# Nanobody design against a bacterial nucleotide modification associated domain-containing protein

Target: MKKINEDKMTFMQDILGIQTDMGVEMLRAACECVQLFDTKQLDYGSSNIALGGEMGIAVRLQDKVSRMRNLLLKELKGDANVNHESLEDTFKDAANYGMIGLILKRGLWK

Starting nanobody, numbered sequentially: QVQLQESGGGLVQAGGSLRLSCAASGTSRRILSAGWYRQAPGKEREFVAAIAGSGVLFYADSVKGRFTISRDNAKNTVYLQMNSLKPEDTAVYYCAVELETPDGMLGPSYWGQGTQVTVSS

All structures and binding effects here are predicted by computation; none is measured experimentally.

## The CDR loops along target Val59 to Arg67

Step 1 mutates the binder with L32I, S33I and D103Y. Leu32 rests on target Asp63, Ser33 grazes target Val59 and Asp63, and Asp103 grazes target Arg67. The set is predicted to diminish binding. Ile33 packs against target Val59 and Arg60, and Tyr103 reaches target Lys40 and Tyr44. However, Ile32 disengages and the binder's Gly107 loses its hydrogen bond to target Arg60, perhaps outweighing those gains. The starting design remains the template.

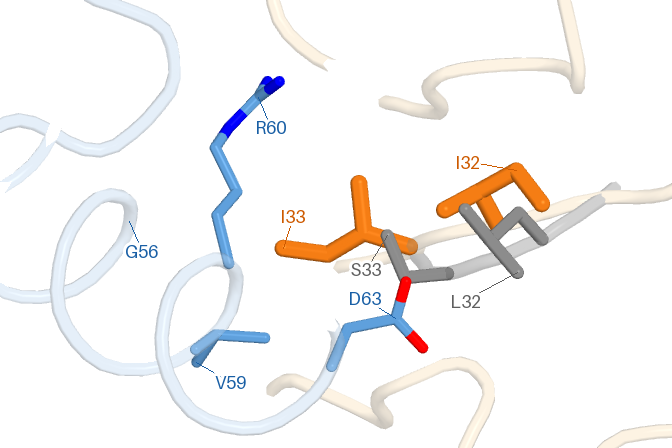
S33I and L32I beside target Val59, Arg60 and Asp63, with old side chains gray, new ones orange and target residues blue. Dashes in these pictures mark polar contacts in a single prediction; the discussion ignores those that don't recur across predictions.

Step 2 combines G53P, V56I and D103N. The Gly53 backbone hydrogen-bonds to target Asp63, Val56 lies against target Gln62, and Asp103 brushes target Arg67. These mutations are predicted to be very damaging. No reliable complex emerges, possibly because proline constrains CDR2 and lacks a backbone hydrogen-bond donor.

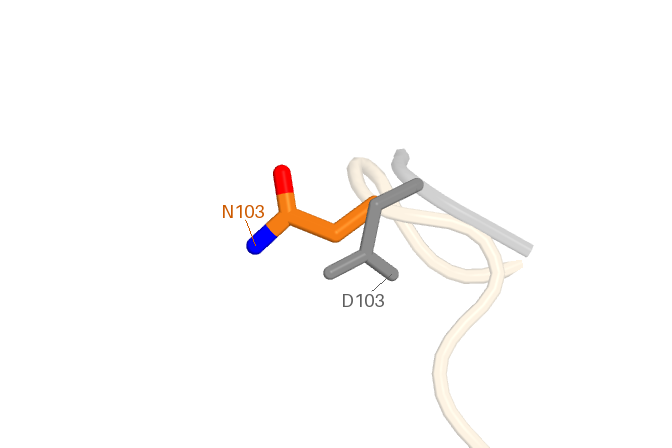
D103N, with the variant overlaid on the template's pose.

Step 3 tries L32K, D103E and P108Y. Leu32 contacts target Asp63, Asp103 skims target Arg67, and Pro108 sits on target Tyr44 and Asn48. The trio is predicted to be tolerated, with binding about unchanged, so the template stays. Lys32 still meets target Asp63 but nears the like-charged target Lys64, and Tyr108 keeps target Tyr44. Hydrogen bonds disappear elsewhere, so the contacts do not readily explain the tie.

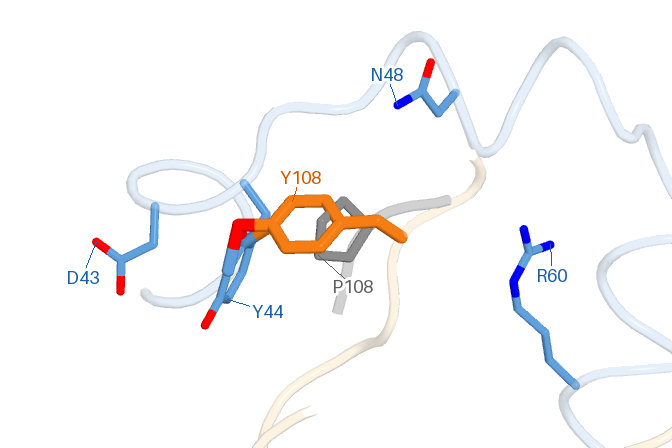
P108Y near target Tyr44, Asn48 and Arg60.

Step 4 brings A50P, L106V and P108L. Ala50 grazes target Val59; in CDR3, Leu106 packs against target Lys40 and Tyr97, and Pro108 against target Tyr44 and Asn48. The combination is predicted to diminish binding sharply. With no dependable pose, one guess is that proline distorts the strand leading into CDR2 while valine reaches less far than leucine.

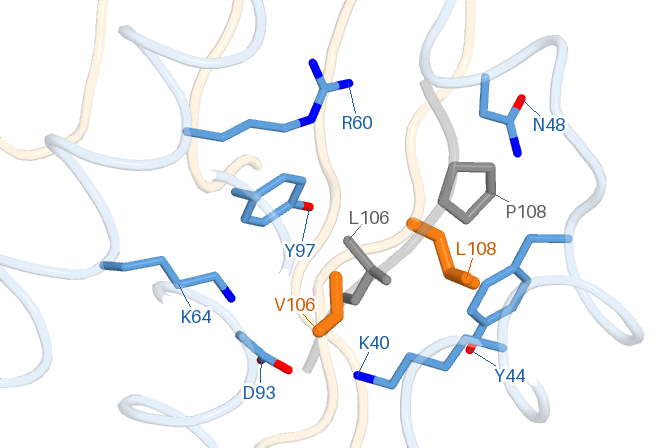
L106V and P108L among target Lys40, Tyr44, Asn48 and Tyr97.

In step 5, L32F, F58E and G107R replace residues touching target Asp63, Val59 and Arg60, respectively. Together they are predicted to be highly damaging. The binder cannot be placed confidently; putting glutamate against the hydrophobic target Val59 may contribute.

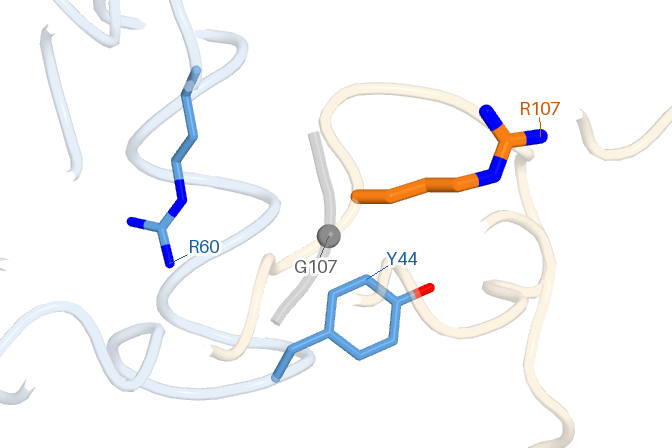
G107R with target Tyr44 and Arg60.

Step 6 introduces S54R, F58L and L106I. Ser54 hydrogen-bonds to target Gln62 and Asp63, Phe58 covers target Val59, and Leu106 meets target Lys40 and Tyr97. The variant is predicted to diminish binding greatly and yields no trustworthy pose. Positions 58 and 106 stay hydrophobic, so shape may matter there, although Arg54 could equally be responsible.

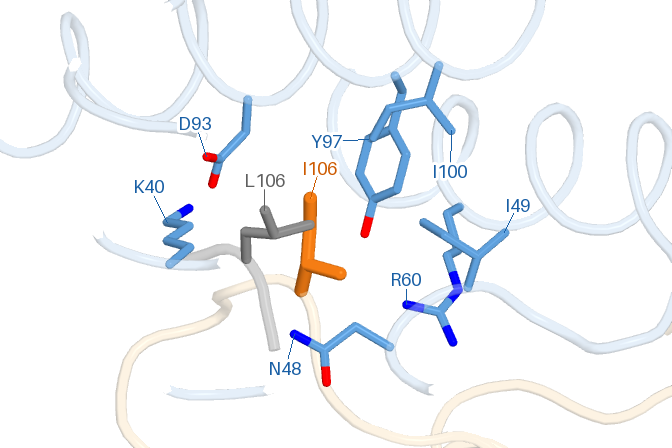
L106I amid target Lys40, Ile49, Asp93 and Tyr97.

Step 7 pairs A52S and F58P, at CDR2 residues resting on target Gln62 and Val59. The pair is predicted to be severely damaging. No convincing complex forms, plausibly because proline removes the aromatic ring and disrupts its strand.

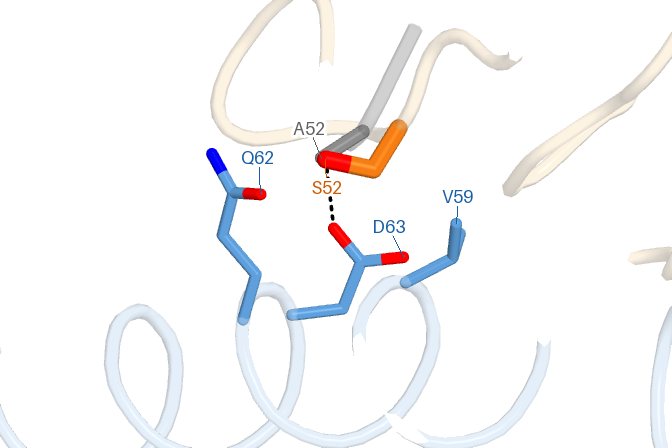
A52S beside target Val59, Gln62 and Asp63.

## Around target Arg60, Asp63 and Tyr44

Step 8 makes E98R and D103E in CDR3. Glu98 forms a salt bridge with target Arg60, while Asp103 scarcely reaches target Arg67. The pair is predicted to boost binding and enters the template. Arg98 packs against target Arg60 despite their like charges, and Glu103 brushes target Tyr44. The binder's Met105 gains packing with target Asp93 and Asn96 and a backbone hydrogen bond to target Arg60. A reseated loop may thus repay the lost salt bridge.

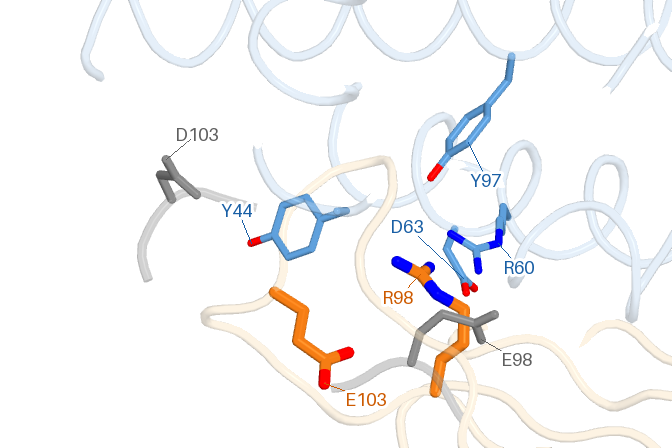
E98R and D103E with target Tyr44, Arg60, Asp63 and Tyr97.

Step 9 replaces glycines through G53Y, G104T and G107K. The Gly53 and Gly107 backbones hydrogen-bond to target Asp63 and Arg60, respectively, and Gly104 grazes target Tyr44. Predicted to be advantageous, the set is carried forward. Both bonds survive, Lys107 leans on target Tyr44, and Thr104 makes only glancing contact. The binder's Leu106 trades target Ile49 for target Ser47 and Trp109. Extra packing and less flexible loops could both help.

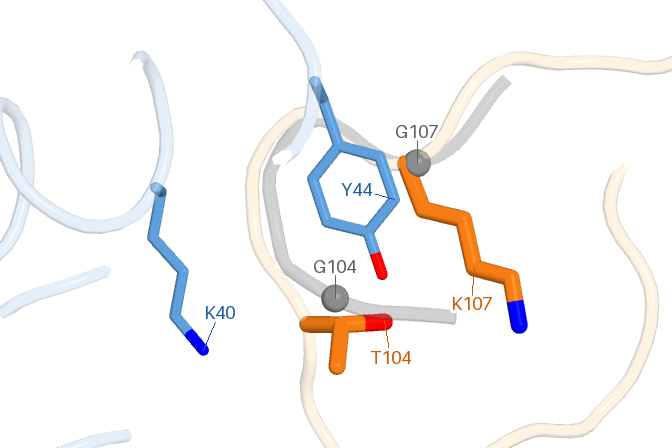
G107K and G104T near target Lys40 and Tyr44.

Step 10 applies S28T, S54G and L99F. Ser54 hydrogen-bonds to target Gln62; Ser28 and Leu99 have no lasting target contact. These mutations are predicted to boost binding and join the template. Thr28 and Phe99 stay off the interface, and Gly54 only skims target Ser66. Yet the binder's Tyr53 now engages target Ser66 and Arg67, and its Ala50 meets target Val59, suggesting that glycine lets CDR2 settle closer.

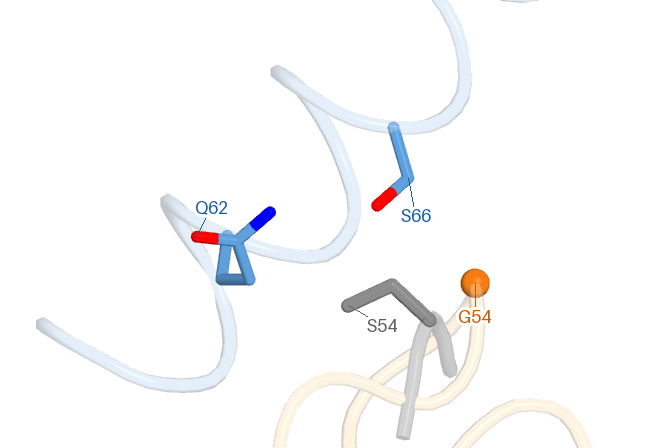
S54G with target Gln62 and Ser66.

## CDR3 against target Phe37, Lys40 and Tyr97

Step 11 tests R98Q and M105Y. In the current template, Arg98 forms a salt bridge with target Asp63, and Met105 nestles among target Phe37, Lys40, Asp93, Asn96 and Tyr97. The pair is predicted to diminish binding strongly. Both new residues make only faint contact, and the binder's Leu106 loses target Gln41, Ser47 and Trp109. A rigid ring may fit poorly where methionine can bend, and glutamine cannot form the salt bridge.

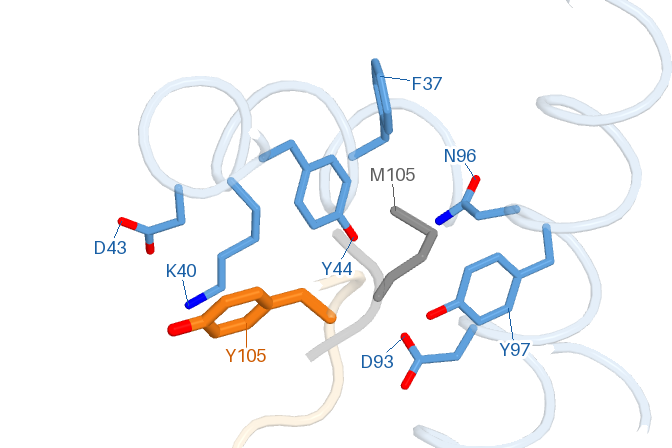
M105Y among target Phe37, Lys40, Asp93 and Tyr97.

Step 12 combines F58R, R98Y and M105V. Phe58 spans target Ala58, Val59 and Gln62, Arg98 pairs with target Asp63, and Met105 occupies the pocket by target Phe37. The result is predicted to be very damaging. No pose is reliable, though lost hydrophobic packing and lost charge pairing are both plausible causes.

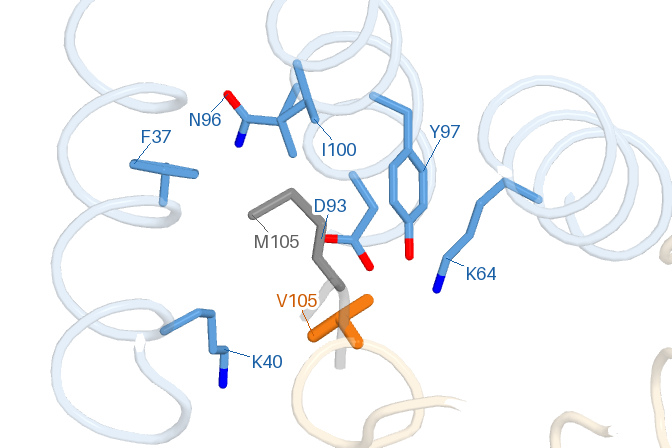
M105V overlaid on the template's pose, near target Phe37, Asn96 and Tyr97.

Step 13 makes A52L, V56Y and M105L. Ala52 and Val56 both contact target Gln62, while Met105 lies by target Phe37 and Tyr97. This set is predicted to diminish binding drastically, leaving no credible complex. Bulkier CDR2 residues may crowd target Gln62, or branched leucine may not suit methionine's pocket.

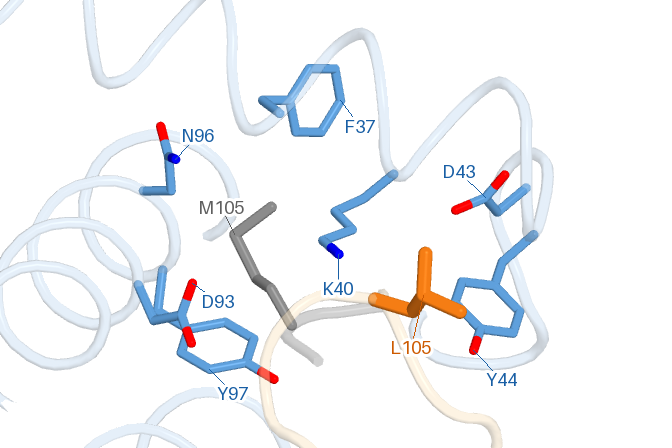
M105L superposed on the template's pose, with target Phe37, Lys40 and Tyr97.

Step 14 introduces Y53H and L106V. Tyr53 lies along target Asp63, Ser66 and Arg67 and hydrogen-bonds to target Asn70; Leu106 packs against target Phe37, Lys40, Gln41, Tyr44 and Trp109. The mutations are predicted to be highly damaging. His53 bonds to target Ser66 but misses target Arg67 and Asn70, and Val106 meets only target Tyr44 and Tyr97. Both replacements appear too short to preserve the original contacts.

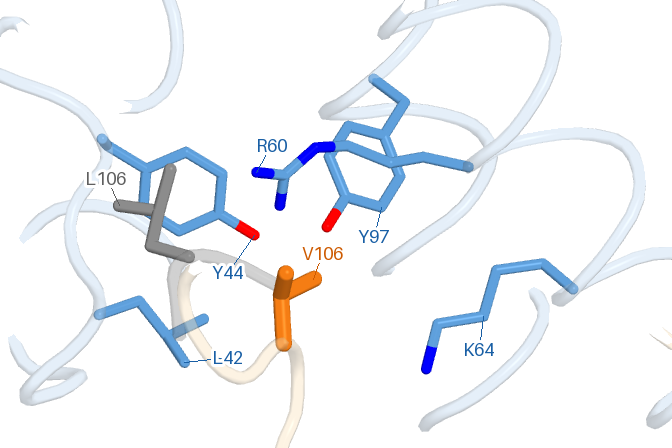
L106V, with the template overlaid on the new pose, near target Tyr44, Arg60 and Tyr97.

## CDR2 along target Ala58 to Asn70

Step 15 brings Y53M, F58L and S109A. Tyr53 reaches target Asn70, Phe58 covers target Ala58, Val59 and Gln62, and Ser109 hydrogen-bonds to target Asn48 and Arg60. The trio is predicted to diminish binding sharply. Met53 retains tyrosine's packing but lacks the bond to target Asn70, Leu58 merely brushes target Met55, and Ala109 loses serine's hydrogen bonds. Each loss could contribute.

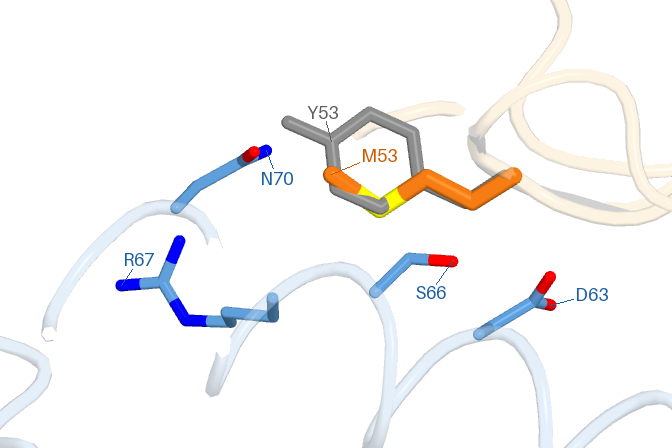
Y53M beside target Asp63, Ser66, Arg67 and Asn70.

Step 16 tries A52P, Y53F and K107R. Ala52 touches target Gln62, Tyr53 extends to target Arg67 and Asn70, and Lys107 rests on target Tyr44. This combination is predicted to be damaging. Pro52 adds target Val59, Arg107 hydrogen-bonds to target Tyr44, and CDR2 gains backbone bonds. Phe53, however, loses target Arg67 and Asn70, hinting that the tyrosine hydroxyl matters.

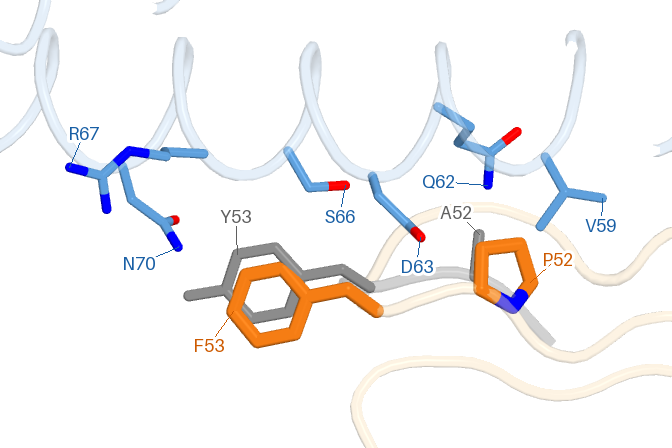
Y53F and A52P along target Val59, Gln62, Arg67 and Asn70.

Step 17 applies G54A, F58D and E103L. Gly54 skims target Ser66, Phe58 covers the patch around target Val59, and Glu103 now forms a salt bridge with target Lys64. The set is predicted to be severely damaging. The pose is uncertain, but placing a charge on a hydrophobic patch while removing an ion pair is probably costly.

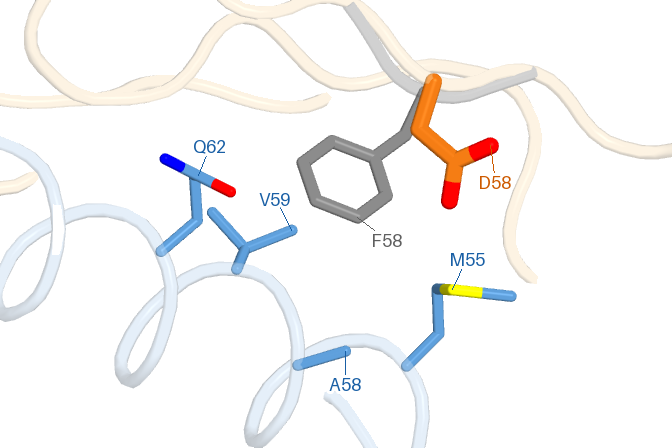
F58D overlaid on the template's pose, by target Met55, Ala58, Val59 and Gln62.

## The whole interface

The best design is the step 10 template. Together, its mutations S28T, G53Y, S54G, E98R, L99F, D103E, G104T and G107K are predicted to boost binding greatly over the start.

Final nanobody: QVQLQESGGGLVQAGGSLRLSCAASGTTRRILSAGWYRQAPGKEREFVAAIAYGGVLFYADSVKGRFTISRDNAKNTVYLQMNSLKPEDTAVYYCAVRFETPETMLKPSYWGQGTQVTVSS

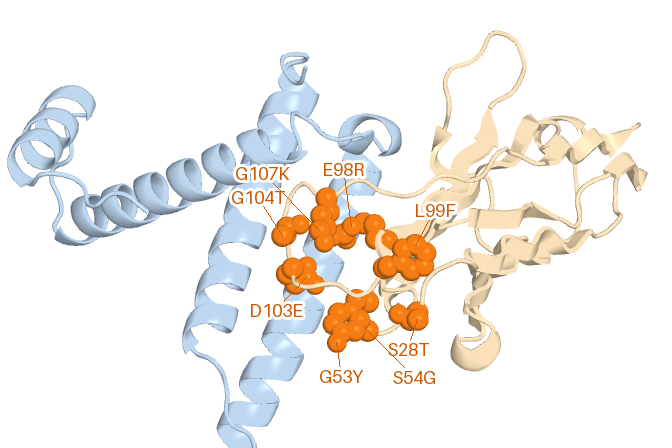
The final complex, with the target pale blue, the binder pale orange and side chains that differ from the start as orange spheres.

Because mutations always come in groups, preferences at single positions are inferences. In the binder's CDR3, the predictions favor flexible, hydrophobic Met105 between target Phe37 and Tyr97, and Leu106 reaching target Tyr44 and Trp109. Around them, Arg98 and Glu103 complement the charges of target Asp63 and Lys64, long Lys107 lies on target Tyr44, and small, polar Ser109 bonds to target Arg60.

In CDR2, they favor aromatic Phe58 over target Val59, Tyr53 bonding to target Asn70, and compact residues at 52, 54 and 56. The binder's framework residues Tyr37, Phe47 and Trp111 cover target Gly52, Met55 and Leu51, though alternatives there are untested.

The predictions disfavor combinations that replace the binder's Tyr53, Phe58 or Met105, put beta-branched valine or isoleucine at 106, or introduce proline into CDR2. Hydrophobicity alone seems insufficient at this site, where side-chain length and shape also appear to count.